# Reading antibody replacements against a bacterial DUF3892 protein

The target is a bacterial DUF3892 domain-containing protein, possibly a single domain of it: MEADYYIIAVHYKDSDDTTFIEKVKLYDASEKLRSVVVANIEDGQTVMTAVKGTDGKYYKGAVVNVVKIDGIKYIRTDKNSTKRDNLDKLPKY

The starting antibody Fv, with each chain numbered sequentially: VH: QVQLQQSGPGLVKPSGTLSLTCAVSGASISEQFIWSWVRQSPGRGLEWIGGIRRSGSTDYSPSLKSRVTMSVDQPKNQFSLHLTSVTAADTAVYYCARKKTLRTYWGQGTLVTVSS VL: DIQLTQSPSSLSVSVGDRVTITCRASQAIFDNLAWYQQKPGKAPKLLLYAADKLESGVPSRFSGSGSGTDFTLTISSLQPEDFATYYCQHAQFPLFFGGGTKVEIK

This is the structural model for those sequences.
Amino acid sequence: MEADYYIIAVHYKDSDDTTFIEKVKLYDASEKLRSVVVANIEDGQTVMTAVKGTDGKYYKGAVVNVVKIDGIKYIRTDKNSTKRDNLDKLPKY
Amino acid sequence: QVQLQQSGPGLVKPSGTLSLTCAVSGASISEQFIWSWVRQSPGRGLEWIGGIRRSGSTDYSPSLKSRVTMSVDQPKNQFSLHLTSVTAADTAVYYCARKKTLRTYWGQGTLVTVSS
Amino acid sequence: DIQLTQSPSSLSVSVGDRVTITCRASQAIFDNLAWYQQKPGKAPKLLLYAADKLESGVPSRFSGSGSGTDFTLTISSLQPEDFATYYCQHAQFPLFFGGGTKVEIK
């Protein structure tokens, strides 16, 4: 599956509060704010994660979706209805 | 079939503003595409300028970001490019384009000359 | 910023030749690479996307390979209509094009 871009890491403003991702790092090392990622997906872009394997190479991960729960938008790669962003398997930076 | 029809002046004075409009037919500007501008010149080759989405969200080339704005006119089914403070180096064939993921459909392009 | 280096800048070849064009990215770009063909006076035409996927209507003599930083466009047996300039493109923000490879008649 082709994607418009791939997220490889997440950054939290406060490492003790992981409800919302502040910004993400892309495969090309550039960054996007969470709000931009949400807007891109809602504008129809395909966003995926990419995960680094033990061989040091990146592999395509899962599609990133916007999930609205009680009026709040979250970015997630799973079907879980937990009220938080969740891009599983991505390292923090 | 999607058609991209460009309009705008073919001649712009130095220090002025280059302004182009792309009218879309056969598709709606509100569809989930990135509506893009690319230029081509002998000195710079092919250069992506930027893209705009139906929401008005933009991505601009880092090298041009300070001089570029784009807009979408959903009622007219059009999107536009404005490039300020032009010089002779901005003389190029300008293409509008429609991008979905990794695939791009290009208009035929139009030459814009920057000359006094 | 990502830079794309195409090699060679030009080729002099004959009909029937196997043509190989390379594109090297300054940093890894996964498979976010497209190949375009351009003839004089016309807009570039998409040949391949996602490094190795053939666009609809493009002849099967065109193929692509690579991932990460090193990518190749191959024309298995050059035809008269294949004399053109070929560009690679990083097809994800920020978008950049290679400098082009002119394929011309020997």

All structures and effects on binding described here are computed, not measured.

## Heavy S57R and light N32E

What happens when heavy S57R and light N32E add two opposite charges? The mutant is expected to be a stronger binder and becomes the template, the design on which further replacements are made.

In CDR-H2, S57 only grazes target N40 and D43. Arginine reaches along that helix, lying against A39, hydrogen-bonding to its backbone and to N40, and forming a salt bridge with D43, while heavy R54 loses its own. In CDR-L1, E32 rests against target Y6, which asparagine only brushed. The arginine's network is a plausible source of the gain, but either replacement may contribute.

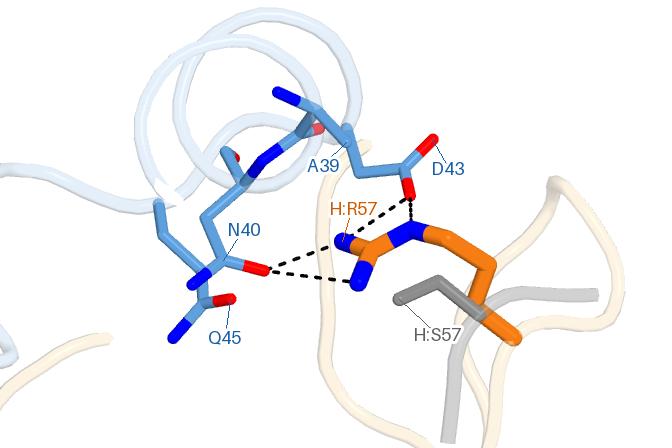
Heavy S57R near target A39, N40, D43 and Q45, with the old side chain gray, the new one orange and the target blue. Here and below, any dashes link polar atoms that lie close in one sampled model; only those that persist from model to model count as bonds in the text.

## Heavy S55D, heavy L102M and light F30Y

How does the template respond to heavy S55D, heavy L102M and light F30Y? A much weaker binder is expected, and the template stays.

No reliable pose emerges, so only the old contacts offer clues. Heavy S55 hydrogen-bonds to target D43, which an aspartate could repel. Heavy L102, in CDR-H3, touches target E2. Light F30 nestles among target Y6, Y27, Y58, Y59 and K60, where an added hydroxyl may not fit.

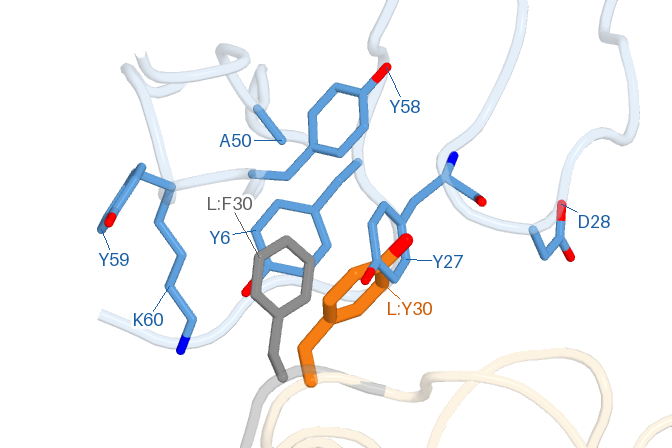
Light F30Y, laid onto the template's pose, among target Y6, Y27, Y58, Y59 and K60.

## Heavy R53D and light F30H

What follows from heavy R53D with light F30H? This pair is expected to make a far weaker binder and is dropped.

Again, the mutant cannot be placed with confidence. Heavy R53 lies against target D43 and hydrogen-bonds to Q45, so aspartate would bring like charges together. Histidine at light 30 offers the target's tyrosine cluster a smaller, more polar ring. Either could be responsible.

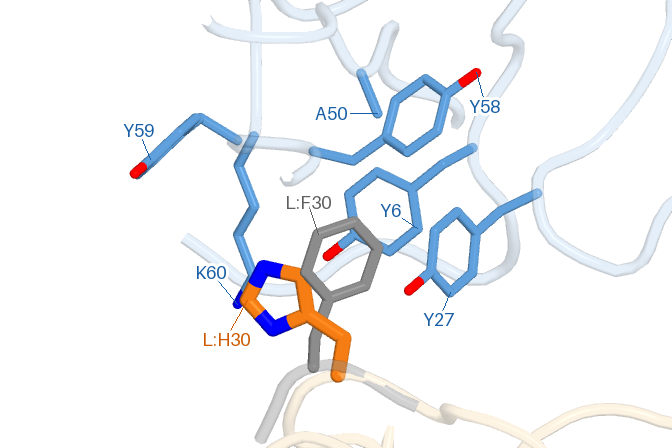
Light F30H, overlaid on the template's pose, beside target Y6, Y27, Y58, Y59 and K60.

## Heavy E31D and Q32K

What do heavy E31D and Q32K do in CDR-H1? They are expected to yield a stronger binder, and both join the template.

The contacts do not explain the gain. Neither acid at heavy 31 touches the target steadily, and K32 lies against target D43 and G44 just as glutamine did. Extra positive charge near an acidic patch may help.

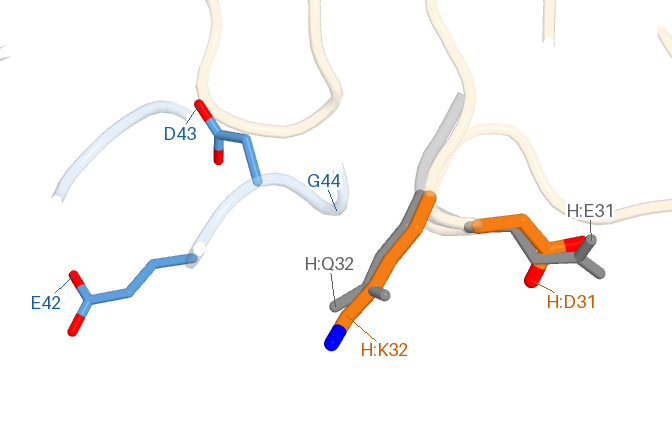
Heavy Q32K and E31D near target E42, D43 and G44.

## Light E32I

How does light E32I, a swap from acidic to hydrophobic, fare? It is expected to be a stronger binder, and I32 is carried forward.

In the current template, E32 packs against target Y6, hydrogen-bonds to it and pairs with target K60. Isoleucine keeps only the packing, while light H90 gains a hydrogen bond to target D28. This replacement comes alone, so the credit is its own. A nonpolar neighbor for Y6 seems worth more than those polar bonds, perhaps because a carboxylate is costly to pull out of water.

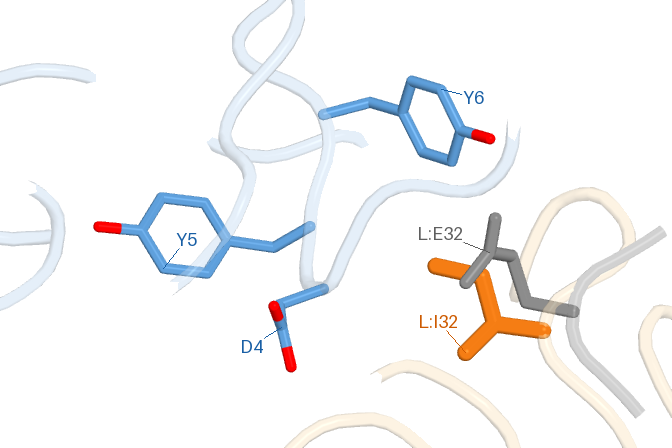
Light E32I beside target D4, Y5 and Y6, with the old binder laid onto the new pose.

## Heavy R54L, heavy T101Y and light D31G

What comes of combining heavy R54L, heavy T101Y and light D31G? The result is expected to be a much weaker binder and is set aside.

Leucine loses the hydrogen bonds from heavy R54 to the backbone of target E42 and D43. Glycine removes the salt bridge from light D31 to target K60. Heavy Y101 spreads over target E2, A3 and T46, where threonine bonded to E2 and touched D4. The pose shifts and heavy K99 loses its salt bridge to target D4, so the damage may extend beyond the replaced sites.

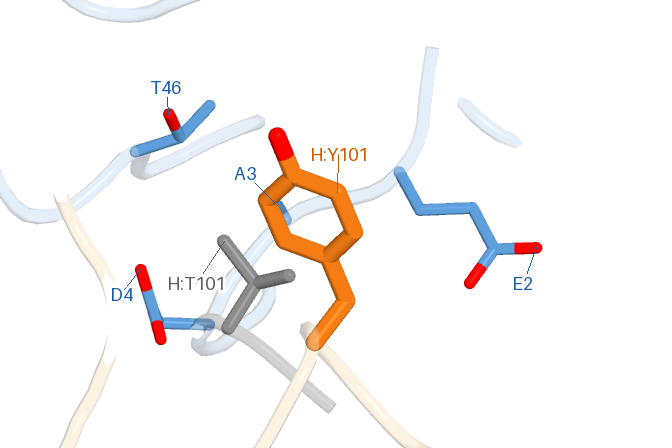
Heavy T101Y with target E2, A3, D4 and T46.

## Heavy R57I and light D31E

Where do heavy R57I and light D31E lead? A far weaker binder is expected, leaving the template unchanged.

There is no trustworthy pose to inspect. Isoleucine cannot reproduce the arginine's bonds to target N40 and D43, whereas glutamate at least keeps the charge that pairs with target K60. That makes heavy 57 the likelier cause.

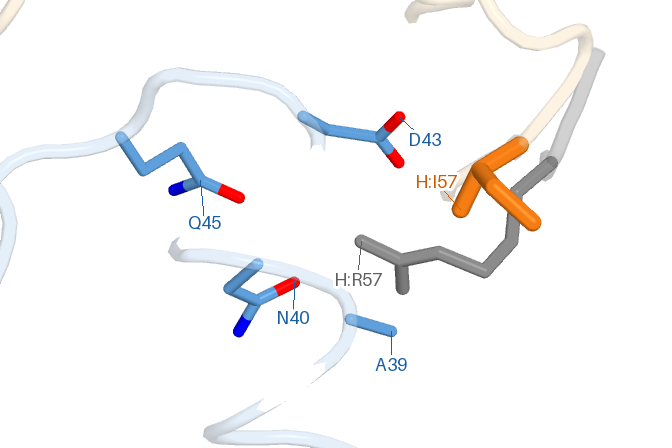
Heavy R57I, placed on the template's pose, near target A39, N40, D43 and Q45.

## Heavy R53Y, heavy R54E and light D31W

What is the effect of heavy R53Y, heavy R54E and light D31W? The mutant is expected to be a much weaker binder and is not kept.

Heavy Y53 preserves the hydrogen bond to target Q45. Light W31 trades a salt bridge for packing on target Y6 and K60 and a hydrogen bond to Y6, while light F30 loses touch with Y6. Heavy E54 gives up the arginine's backbone bonds and puts negative charge close to target D43, and heavy R57 lets go of N40. Repulsion at the helix may outweigh the new contacts.

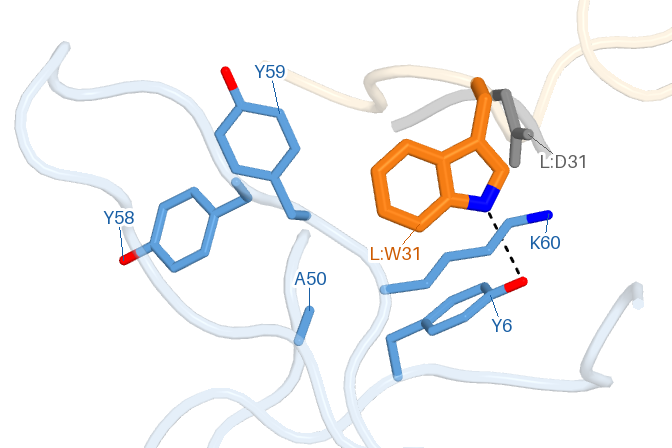
Light D31W beside target Y6, Y58, Y59 and K60.

## Heavy S55A and R57V

How do heavy S55A and R57V change CDR-H2? They are expected to produce a far weaker binder, so the template stands.

Alanine lacks the hydroxyl that bonds to target D43, and valine makes no lasting contact where arginine engaged A39, N40 and D43. Heavy R54 regains a salt bridge to D43, apparently too little to compensate. The helix seems to need polar partners here.

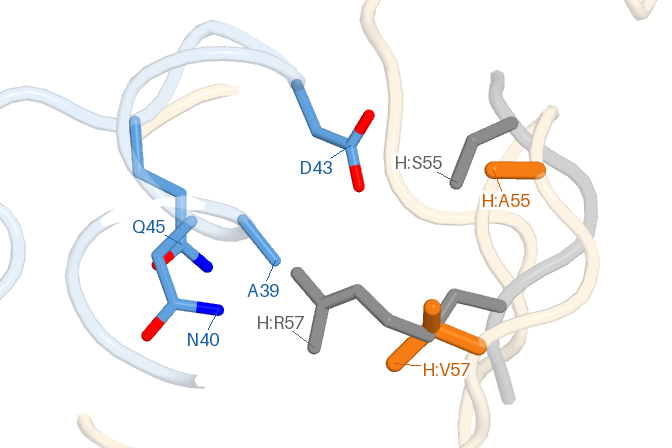
Heavy R57V and S55A near target A39, N40, D43 and Q45.

## Light F30Y and D31A

What do light F30Y and D31A bring to CDR-L1? This mutant is expected to be a weaker binder, and neither replacement is retained.

Light Y30 keeps target Y27 and Y58 but loses Y6 and K60. Light A31 gives up the salt bridge to K60 and rests on Y27, as light I32 now does too. The loop appears to lean toward Y27 and away from the rest of the cluster, though the cause could be either replacement.

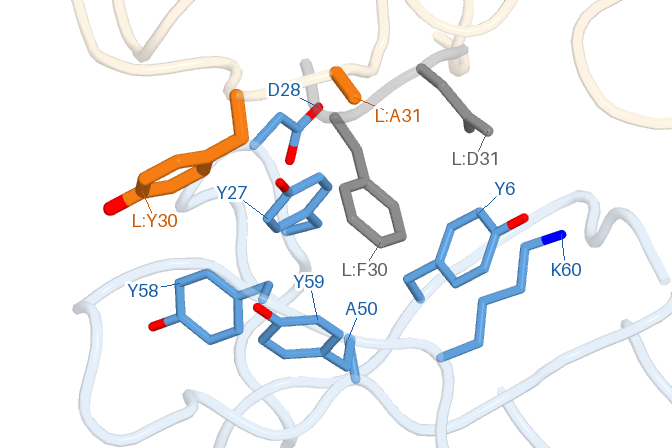
Light F30Y and D31A with target Y6, Y27, Y58 and K60.

## Heavy R54Y, S55N and R57S

How does the mutant carrying heavy R54Y, S55N and R57S compare? It is expected to be a much weaker binder and goes no further.

The original three residues all bond to the target helix, while their replacements only skim D43. Heavy R53 also loses its hydrogen bond to target Q45. Polarity alone seems insufficient, with reach and positive charge probably mattering too.

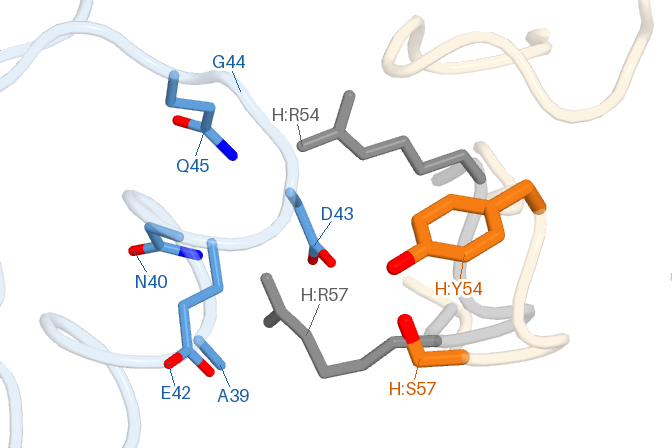
Heavy R57S and R54Y near target A39, N40, E42 and D43.

## Heavy R53F and light F93Q

What happens with heavy R53F and light F93Q? A stronger binder is expected, and this mutant becomes the template.

Phenylalanine gives up the hydrogen bond to target Q45 but packs against both Q45 and D43. Unlike its neighbors in CDR-H2, heavy 53 may serve mainly as a surface to lean on. Light 93, in CDR-L3, has no steady contact before or after, although an indirect benefit remains possible.

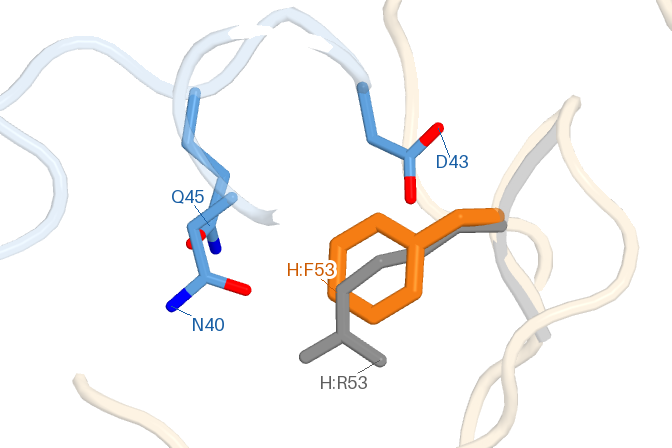
Heavy R53F with target N40, D43 and Q45.

## Heavy F53Y and light I29H

What difference do heavy F53Y and light I29H make? The pair is expected to give a weaker binder, so heavy F53 and light I29 remain.

Tyrosine keeps the packing and adds a hydrogen bond to target Y5. Light H29 makes a backbone hydrogen bond with target Y27, which isoleucine hardly touched. Yet light A28 leaves Y27, heavy T101 leaves target D4, and the D4 salt bridge passes from heavy K99 to K100. These rearrangements may cost more than the added bonds supply.

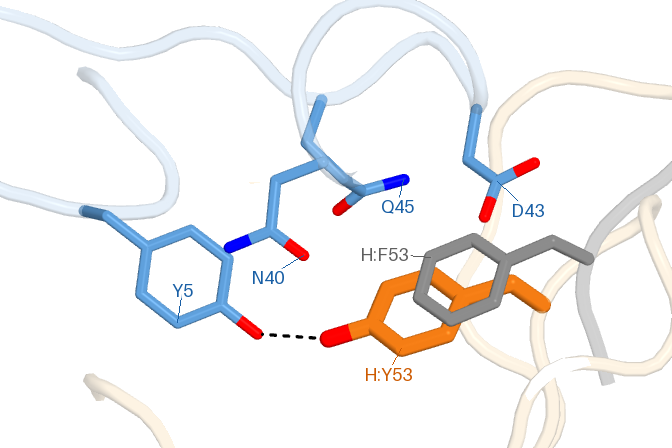
Heavy F53Y near target Y5, D43 and Q45.

## Light D31W and I32W

How do two tryptophans, light D31W and I32W, work out? They are expected to make a weaker binder and are discarded.

W31 lies against target Y6 and K60 in place of the salt bridge. W32 touches target Y5, Y6, Y27 and D28, where isoleucine touched only Y6. However, light F30 loses K60, and heavy K99 and T101 again part from target D4, with heavy K100 stepping in. The bulk may push existing contacts out of position.

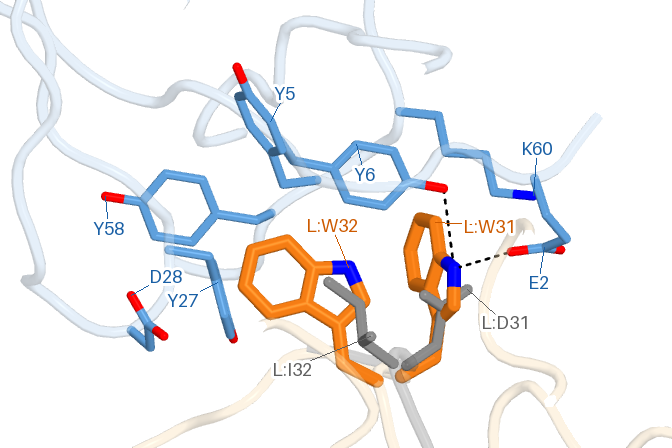
Light I32W and D31W among target Y5, Y6, Y27, D28 and K60.

## Heavy K99R and light I32G

What results from heavy K99R with light I32G? The mutant is expected to be a weaker binder, and the template is retained.

Despite keeping the charge, heavy R99 does not hold the salt bridge to target D4. Glycine has no side chain to rest on target Y6, and light Q92 loses target Y5 and D28. Both replacements remove a contact, so either may matter.

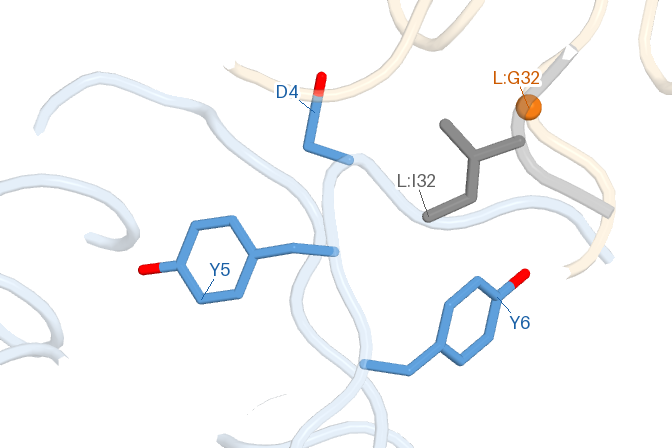
Light I32G beside target D4, Y5 and Y6.

## Heavy L102Q, light D31S and light H90Y

How do heavy L102Q, light D31S and light H90Y act together? The mutant is expected to be a stronger binder, and all three are kept.

Heavy Q102 exchanges packing on target E2 for a hydrogen bond to the backbone of A3, while light A50 picks up E2. In CDR-L3, Y90 packs against target D28 and hydrogen-bonds to it, where histidine made only glancing contact. Light S31 has no steady contact, so the salt bridge to target K60 is dispensable in this combination. The new hydrogen bonds plausibly help, but their shares cannot be separated.

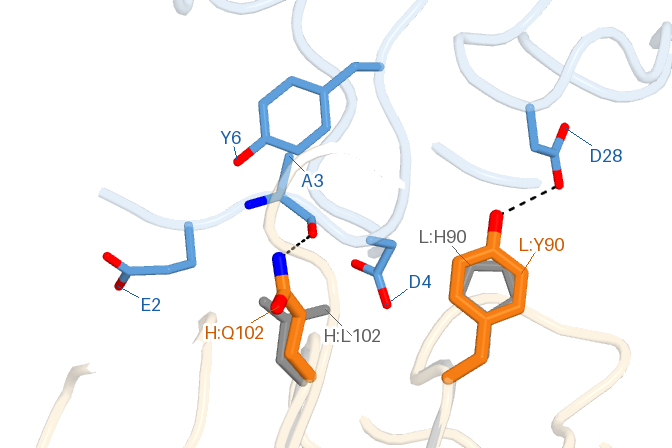
Heavy L102Q and light H90Y with target E2, A3, D4 and D28.

## The resulting design

That last mutant is the best overall. Its interface is modelled with confidence, and it is expected to be a far stronger binder than the start. It carries heavy E31D, Q32K, R53F, S57R and L102Q, and light D31S, N32I, H90Y and F93Q.

Its sequence: VH: QVQLQQSGPGLVKPSGTLSLTCAVSGASISDKFIWSWVRQSPGRGLEWIGGIFRSGRTDYSPSLKSRVTMSVDQPKNQFSLHLTSVTAADTAVYYCARKKTQRTYWGQGTLVTVSS VL: DIQLTQSPSSLSVSVGDRVTITCRASQAIFSILAWYQQKPGKAPKLLLYAADKLESGVPSRFSGSGSGTDFTLTISSLQPEDFATYYCQYAQQPLFFGGGTKVEIK

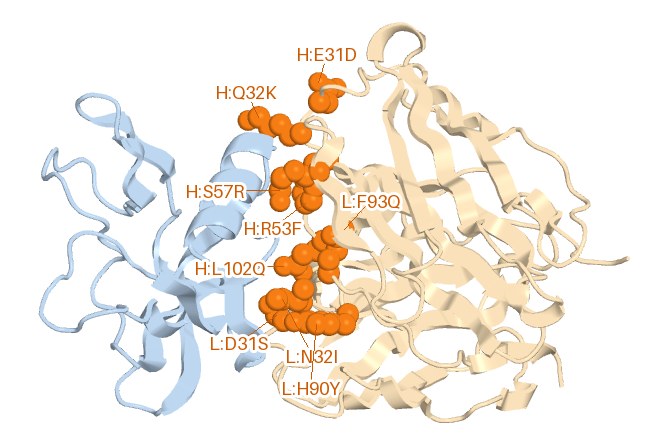
The final complex, with the target pale blue, the binder pale orange and side chains that differ from the start as orange spheres.

## What this target wants

At the target helix from A39 to D43, the predictions favor long, positive hydrogen-bond donors at heavy 54 and 57, with a small hydroxyl at heavy 55. Phenylalanine at heavy 53 covers target D43 and Q45, and lysine at heavy 32 sits by G44. Near the target's acidic N-terminus, they favor heavy K99 paired with D4, heavy T101 beside it and heavy Q102 bonded to the A3 backbone.

The target's tyrosine cluster is best matched in these models by phenylalanine at light 30 and a medium-sized hydrophobic residue at light 32, against Y6. Light Y90 and Q92 supply hydrogen bonds to target D28.

The predictions argue against acids near target D43, the loss of heavy R54 or R57, more polar rings at light 30, and tryptophan or glycine at light 31 and 32. Most of these lessons come from combined replacements, and only light E32I shows its effect alone.